The binder covers a long helical surface on a Streptococcus protein annotated as cingulin. Two stretches of the target run alongside each other here, presenting a strip of aliphatic and aromatic side chains bordered by polar and charged ones. The 72-residue minibinder lays its first and third helices along this strip.

Target sequence: MRSAMEQIFRLEEKYKQELKKIEQVEEALDSMRLDARRKTDLLSEQLLYYSRNHSTDEIYRAVSKMNDNMEQFDLSFRKFFDALSEEREEITAKYRKDLDRLEDEYYKRRKAENSQV

Starting binder: MVDYILQIIAIFNEPAETEAETAAQVAKLDAVRAAAAKTLDPEGAKMIKDFVRNPSTFALLQQLGREILRGN

Computed backbone of the complex, before any changes:
Amino acid sequence: MRSAMEQIFRLEEKYKQELKKIEQVEEALDSMRLDARRKTDLLSEQLLYYSRNHSTDEIYRAVSKMNDNMEQFDLSFRKFFDALSEEREEITAKYRKDLDRLEDEYYKRRKAENSQV
Amino acid sequence: MVDYILQIIAIFNEPAETEAETAAQVAKLDAVRAAAAKTLDPEGAKMIKDFVRNPSTFALLQQLGREILRGN
Repeated sequence: MRSAMEQIFRLEEKYKQELKKIEQVEEALDSMRLDARRKTDLLSEQLLYYSRNHSTDEIYRAVSKMNDNMEQFDLSFRKFFDALSEEREEITAKYRKDLDRLEDEYYKRRKAENSQV
Repeated sequence: MVDYILQIIAIFNEPAETEAETAAQVAKLDAVRAAAAKTLDPEGAKMIKDFVRNPSTFALLQQLGREILRGN
């Protein structure tokens, strides 16, 4: 039998899963940013060392573009963390609204059942 | 939105050490952008499009750097 308690439990589990997914995305985004910075720094160092014996114009342009892209990573991540924060608030608000609805429906059902006695 | 972000991160985490692997990675990222354009509202699609540029540019620049180091 699917009771109001079972419906409330499933709603709470859905809410927890949605929040966990956002947290996982935030962690994955931060890890991605740090990894990209690490790889950019390593390659830039190799390229600058290579420039000691080779044409430097192409190398400096490549390093400049790499650093510009990492600045864009930082800007994009700020926007996404803000968007994910807004999504978290929306998920929480929807959960509270749905919970209130389920509790009200349970109260109305109990009242109707008692009136039949 | 969150599902597309996770797809982009997963593609970024795939190793791409050759020109062919780099091209495949960039193509996978563009496929995510295209899917988002069909399914998300314009604001969400724009956010995914803008986000995809970062790992796409990263992949292309990493390959460029490797080609320079190879001496070609």

All structures and outcomes here come from computational prediction, and none has been checked by experiment. Each round mutates the best design so far, called the parent, and is compared with it.

## Round 1: L69->Y

Binder L69, near the end of helix 3, rests against target Q46, L47 and Y50. Tyrosine here is predicted to be severely damaging, and the binder can no longer be placed reliably on the target. The site probably has trouble accommodating a rigid ring tipped with a hydroxyl.

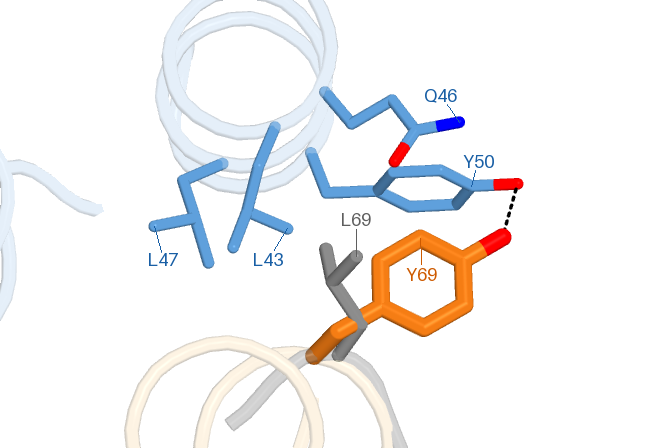
Binder L69->Y, with the old side chain in gray, the new one in orange, and target L43, Q46, L47 and Y50 in blue. Here and below, any dashes link polar atoms that lie close in one sampled model; only those that persist from model to model count as bonds in the text.

## Round 2: I68->H

The neighboring binder residue, I68, contacts target L47, Y50, E58 and I59. With histidine, predicted affinity falls. The new ring keeps target E58 and I59 but loses L47 and Y50, while binder P55 gains a contact with target F73. A branched hydrocarbon seems to span this largely nonpolar patch better than a flat, polar ring.

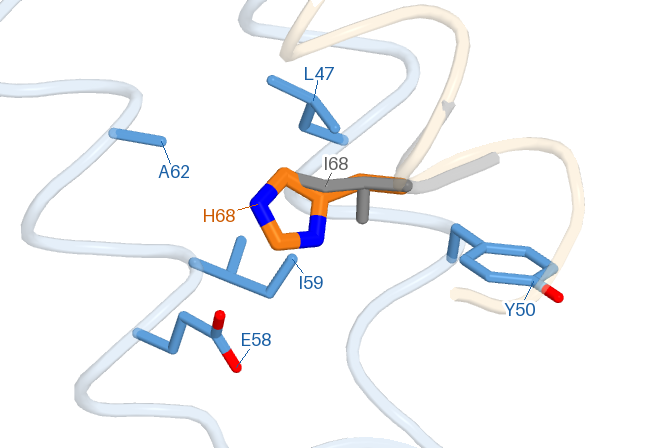
Binder I68->H among target L47, Y50, E58, I59 and A62.

## Round 3: Q62->E

Binder Q62, in helix 3, only grazes target K39, T40 and L43. Glutamate keeps its shape and adds a negative charge. The predicted effect is strongly negative, leaving no dependable model of the complex. Despite the nearby lysine, a charge may be costly where the target partly screens it from water.

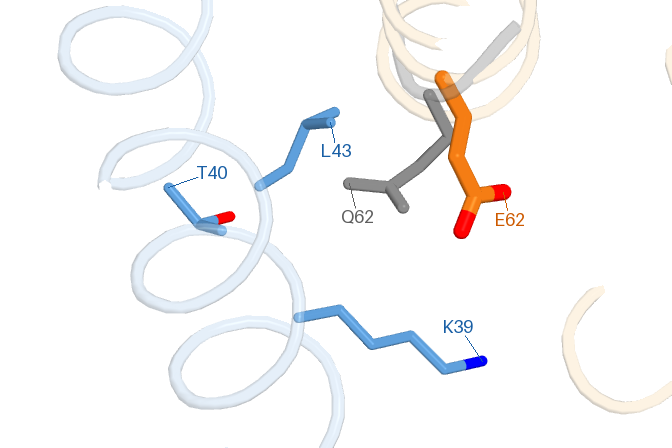
Binder Q62->E beside target K39, T40 and L43.

## Round 4: Q62->W

The same glutamine, with its light contact to target K39, T40 and L43, now becomes a bulky tryptophan. This variant scores far below the parent, and its placement is uncertain. The indole may be too large, or the neutral amide may matter in a way its sparse contacts do not reveal.

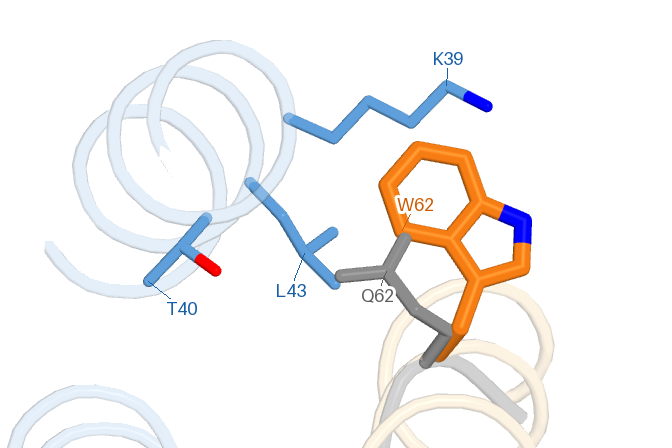
Binder Q62->W with target K39, T40 and L43.

## Round 5: L69->F

Phenylalanine replaces binder L69 against target Q46, L47 and Y50. Computed binding goes down, though less than with tyrosine. The ring keeps the same partners, and binder M1 and F51 gain contacts, but binder F58 loses target A36 and F73, and binder I68 loses target E58. Both aromatic substitutions suggest that a ring here disturbs the seating of helix 3.

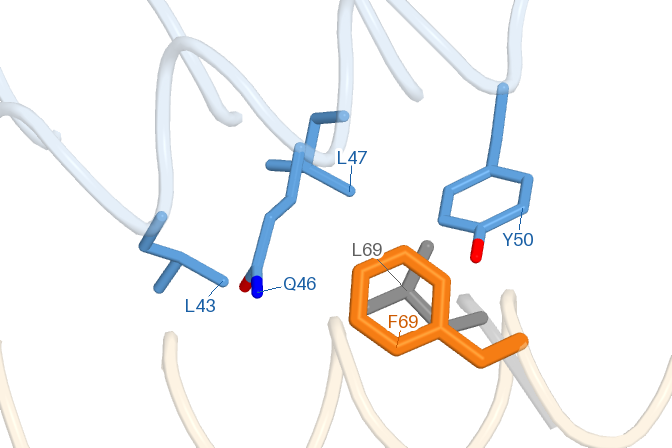
Binder L69->F next to target L43, Q46, L47 and Y50.

## Round 6: F51->I

Binder F51, in helix 3, sits in a hydrophobic cluster with target L29, M32 and F80. With isoleucine, predicted affinity falls sharply and no trustworthy arrangement emerges. Isoleucine is also nonpolar, so the likely loss is the reach and broad face of the ring.

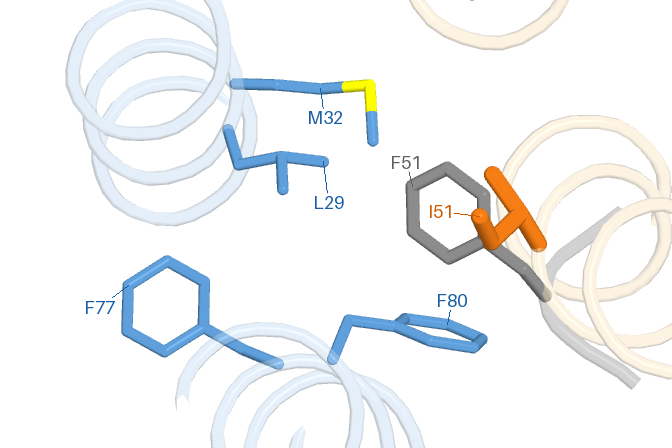
Binder F51->I among target L29, M32, F77 and F80.

## Round 7: F12->L

On helix 1, binder F12 lies against target M32 and A36. Leucine is predicted to be highly damaging, and the binding geometry becomes uncertain. The small target alanine plausibly leaves a hollow that an aromatic ring fills and leucine cannot.

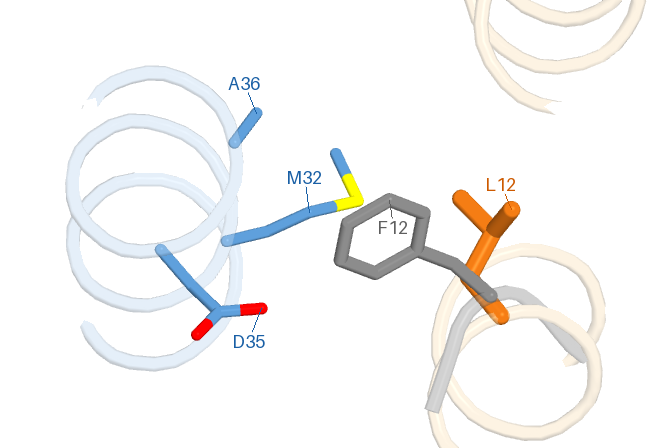
Binder F12->L near target M32, D35 and A36.

## Round 8: F58->I

Binder F58 projects from the middle of helix 3 toward target A36, K39 and F73. The isoleucine variant scores far below the parent, without a reliable complex to inspect. A shorter, beta-branched side chain probably cannot bridge the two stretches of the target as phenylalanine does.

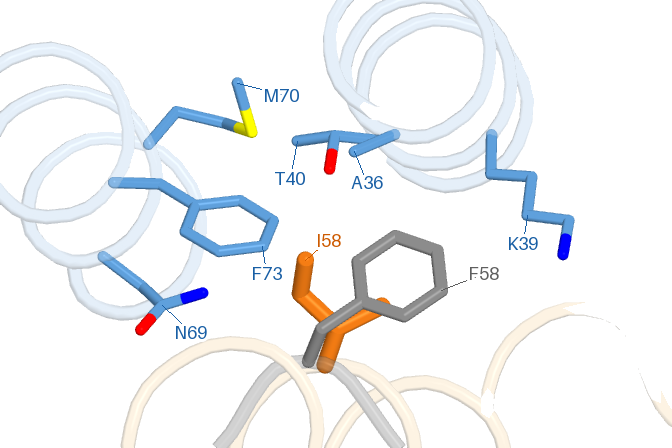
Binder F58->I surrounded by target A36, K39, T40, N69, M70 and F73.

## Round 9: L6->V

Binder L6, in helix 1, leans on target V25. When it is shortened to valine, predicted affinity rises, and this variant becomes the parent. V6 only brushes target V25, while distant binder N54 gains a contact with target Q72. The local contacts do not explain the gain, although a smaller residue might let the binder settle differently.

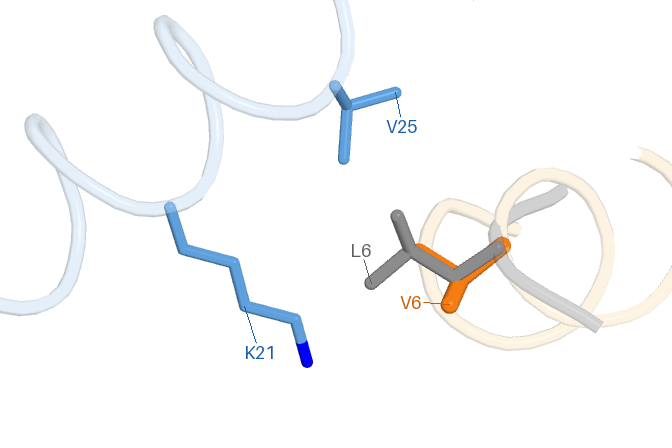
Binder L6->V opposite target K21 and V25.

## Round 10: V2->W

In the current parent, binder V2 at the start of helix 1 contacts target K21. Tryptophan is predicted to be strongly advantageous, and it is carried forward with V6.

W2 reaches target V25, F80, A83 and L84 and forms a hydrogen bond to E87. Binder I9 gains target M32, and binder F51 gains target F73 and S76. Meanwhile, the salt bridge from binder D3 to target K21 disappears, and binder I5 and F51 lose target L29. The indole probably outweighs these losses by covering a hydrophobic patch beyond valine's reach while offering its NH to a carboxylate.

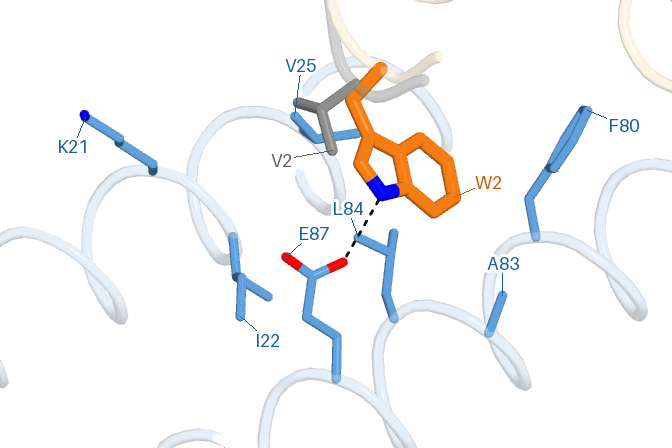
Binder V2->W with target K21, I22, V25, F80, A83, L84 and E87.

## Round 11: M47->F

Binder M47, early in helix 3, touches target F80, which now also contacts binder W2. With phenylalanine, computed binding goes down steeply, and the variant cannot be positioned with confidence. Flexible methionine may fit a space that is too tight for another ring.

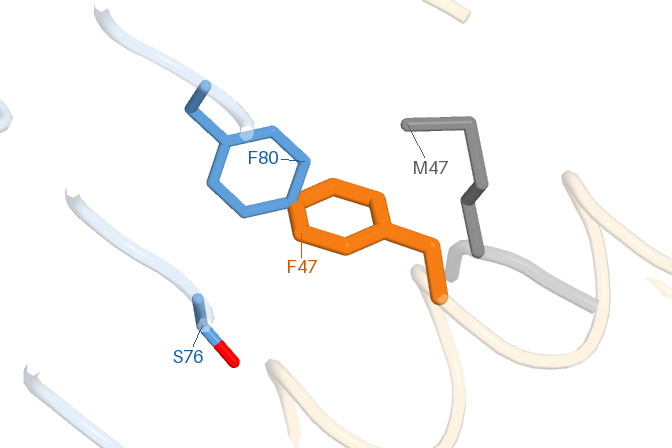
Binder M47->F, superimposed on the parent's pose, beside target S76 and F80.

## Round 12: L61->W

Binder L61 in helix 3 lies against target K65 and M66. The predicted effect of tryptophan is negative. W61 retains both partners and adds target A62; elsewhere, binder N54 picks up target Q72 and binder F51 loses target F73. The extra bulk may shift the helix at some cost to the central packing, though the contacts give no clear answer.

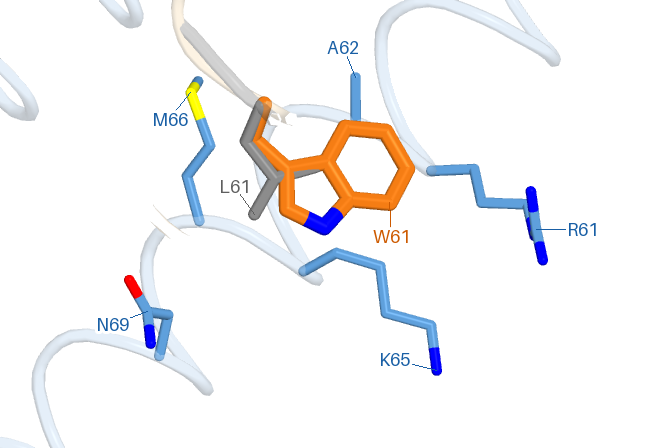
Binder L61->W facing target R61, A62, K65, M66 and N69.

## Round 13: F12->Y

This mutation adds a hydroxyl to binder F12, the ring over target M32 and A36. It is predicted to be tolerated, with no clear gain, so the parent keeps F12. Y12 holds both contacts, adds target D35, and forms hydrogen bonds to D35 and the backbone of A36. Set beside the leucine result, this suggests that the ring is what matters, with the new bonds perhaps only repaying the cost of taking the hydroxyl out of water.

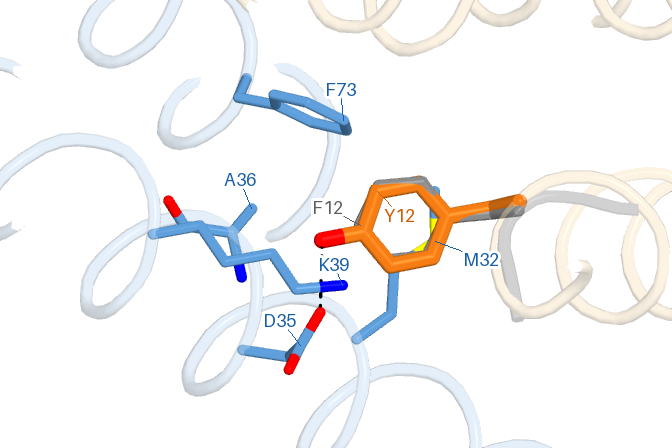
Binder F12->Y among target M32, D35, A36, K39 and F73.

## Round 14: P55->A

Binder P55, within helix 3, contacts target M32 and F73. The alanine variant scores about level with the parent and is not kept. A55 makes only faint contact with those residues, but binder F12 gains target F73, and binder I5 and F51 regain target L29. Small adjustments by the neighbors seem to compensate.

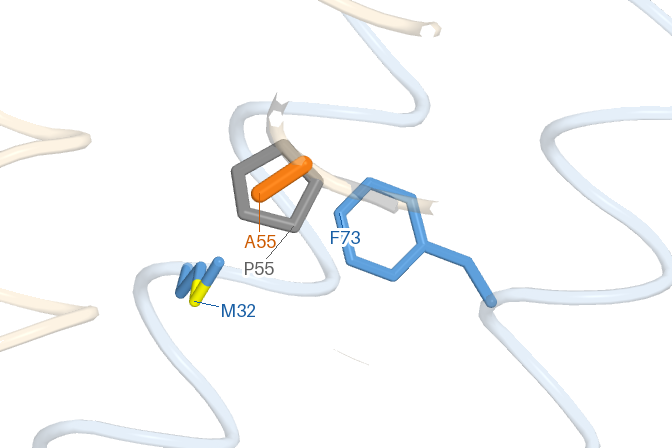
Binder P55->A beside target M32 and F73.

## Round 15: W2->L

Leucine replaces binder W2, which covers target V25, F80, A83 and L84 and donates a hydrogen bond to E87. Predicted affinity falls, so tryptophan stays. Of those target partners, L2 retains only V25. This supports the inference that hydrophobicity alone is not enough here, although it does not separate the indole's size from its hydrogen bond.

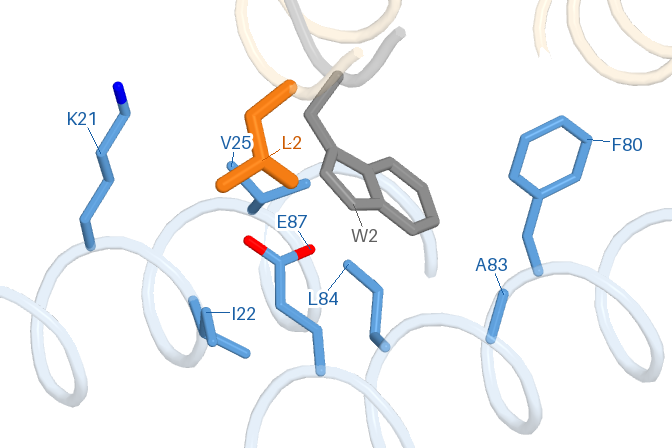
Binder W2->L with target K21, I22, V25, F80, A83, L84 and E87.

## Round 16: Q62->L

Binder Q62, still just skimming target K39, T40 and L43, is exchanged for nonpolar leucine. Computed binding goes down by a large margin. L62 has only a glancing contact with target L43, and binder I5 regains target L29, which hardly explains so large a drop. Since charged, aromatic and aliphatic replacements all fare badly, a neutral polar side chain may suit this position best.

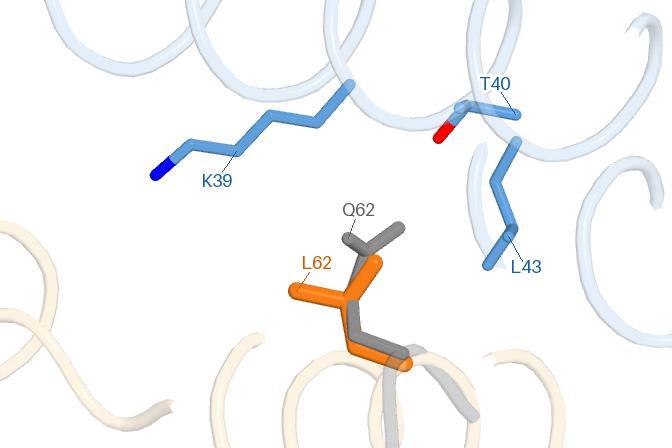
Binder Q62->L near target K39, T40 and L43.

## Round 17: I5->V

Binder I5, in helix 1, contacts target F80, and valine trims it by one carbon. Predicted affinity is essentially unchanged, and the parent keeps isoleucine. V5 touches both target L29 and F80, so either branched side chain appears adequate.

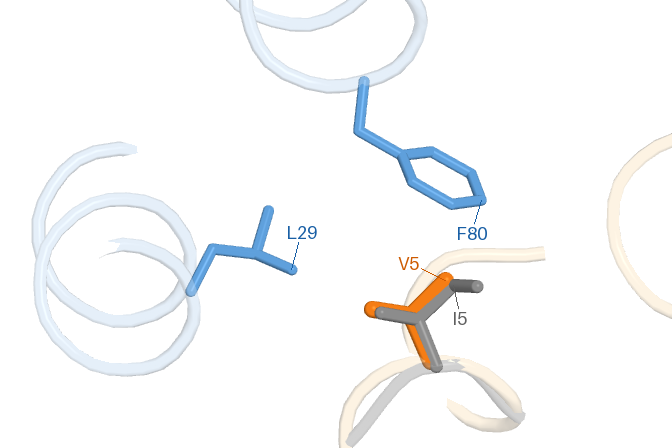
Binder I5->V next to target L29 and F80.

## What the target wants from a binder

The best design in the series carries V2->W/L6->V and scores far above the start, with a confidently predicted interface.

Final binder: MWDYIVQIIAIFNEPAETEAETAAQVAKLDAVRAAAAKTLDPEGAKMIKDFVRNPSTFALLQQLGREILRGN

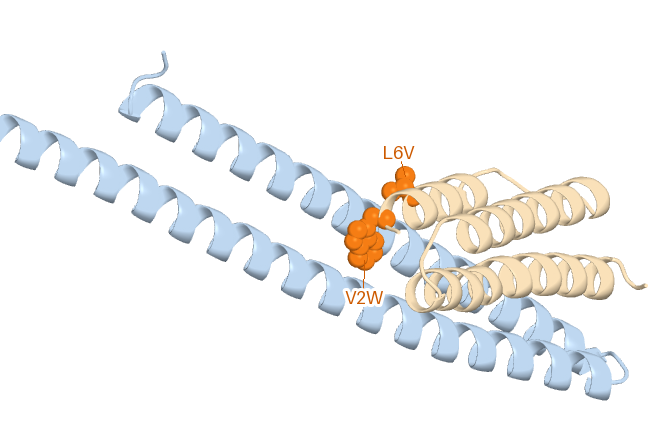
The final complex, with the target in pale blue, the binder in pale orange and the side chains of V2->W/L6->V as orange spheres.

The predictions favor aromatic anchors along the target's hydrophobic strip. The largest gain comes from tryptophan at binder position 2, which covers target V25, F80, A83 and L84 and bonds to E87. Binder F12, F51 and F58 carry the center, around target M32, A36, F73 and F80. The aliphatic replacement tried at each is predicted to be very damaging, whereas tyrosine is tolerated at position 12.

Elsewhere, the predictions favor nonaromatic hydrophobic side chains: binder M47 against target F80, binder L61 against target K65 and M66, and binder I68 and L69 around target L47 and Y50. Rings are best avoided at these positions, even when they keep or add contacts. Valine is preferred to leucine at binder position 6, while position 5 accepts valine and position 55 accepts alanine.

Among the polar residues, the predictions favor keeping binder Q62 over glutamate, tryptophan or leucine, however slight its contacts look. Binder N54 forms modelled hydrogen bonds with target N69 and S76, but like the interface residues I9 and T57 of the binder, it is never mutated here, so its importance remains untested.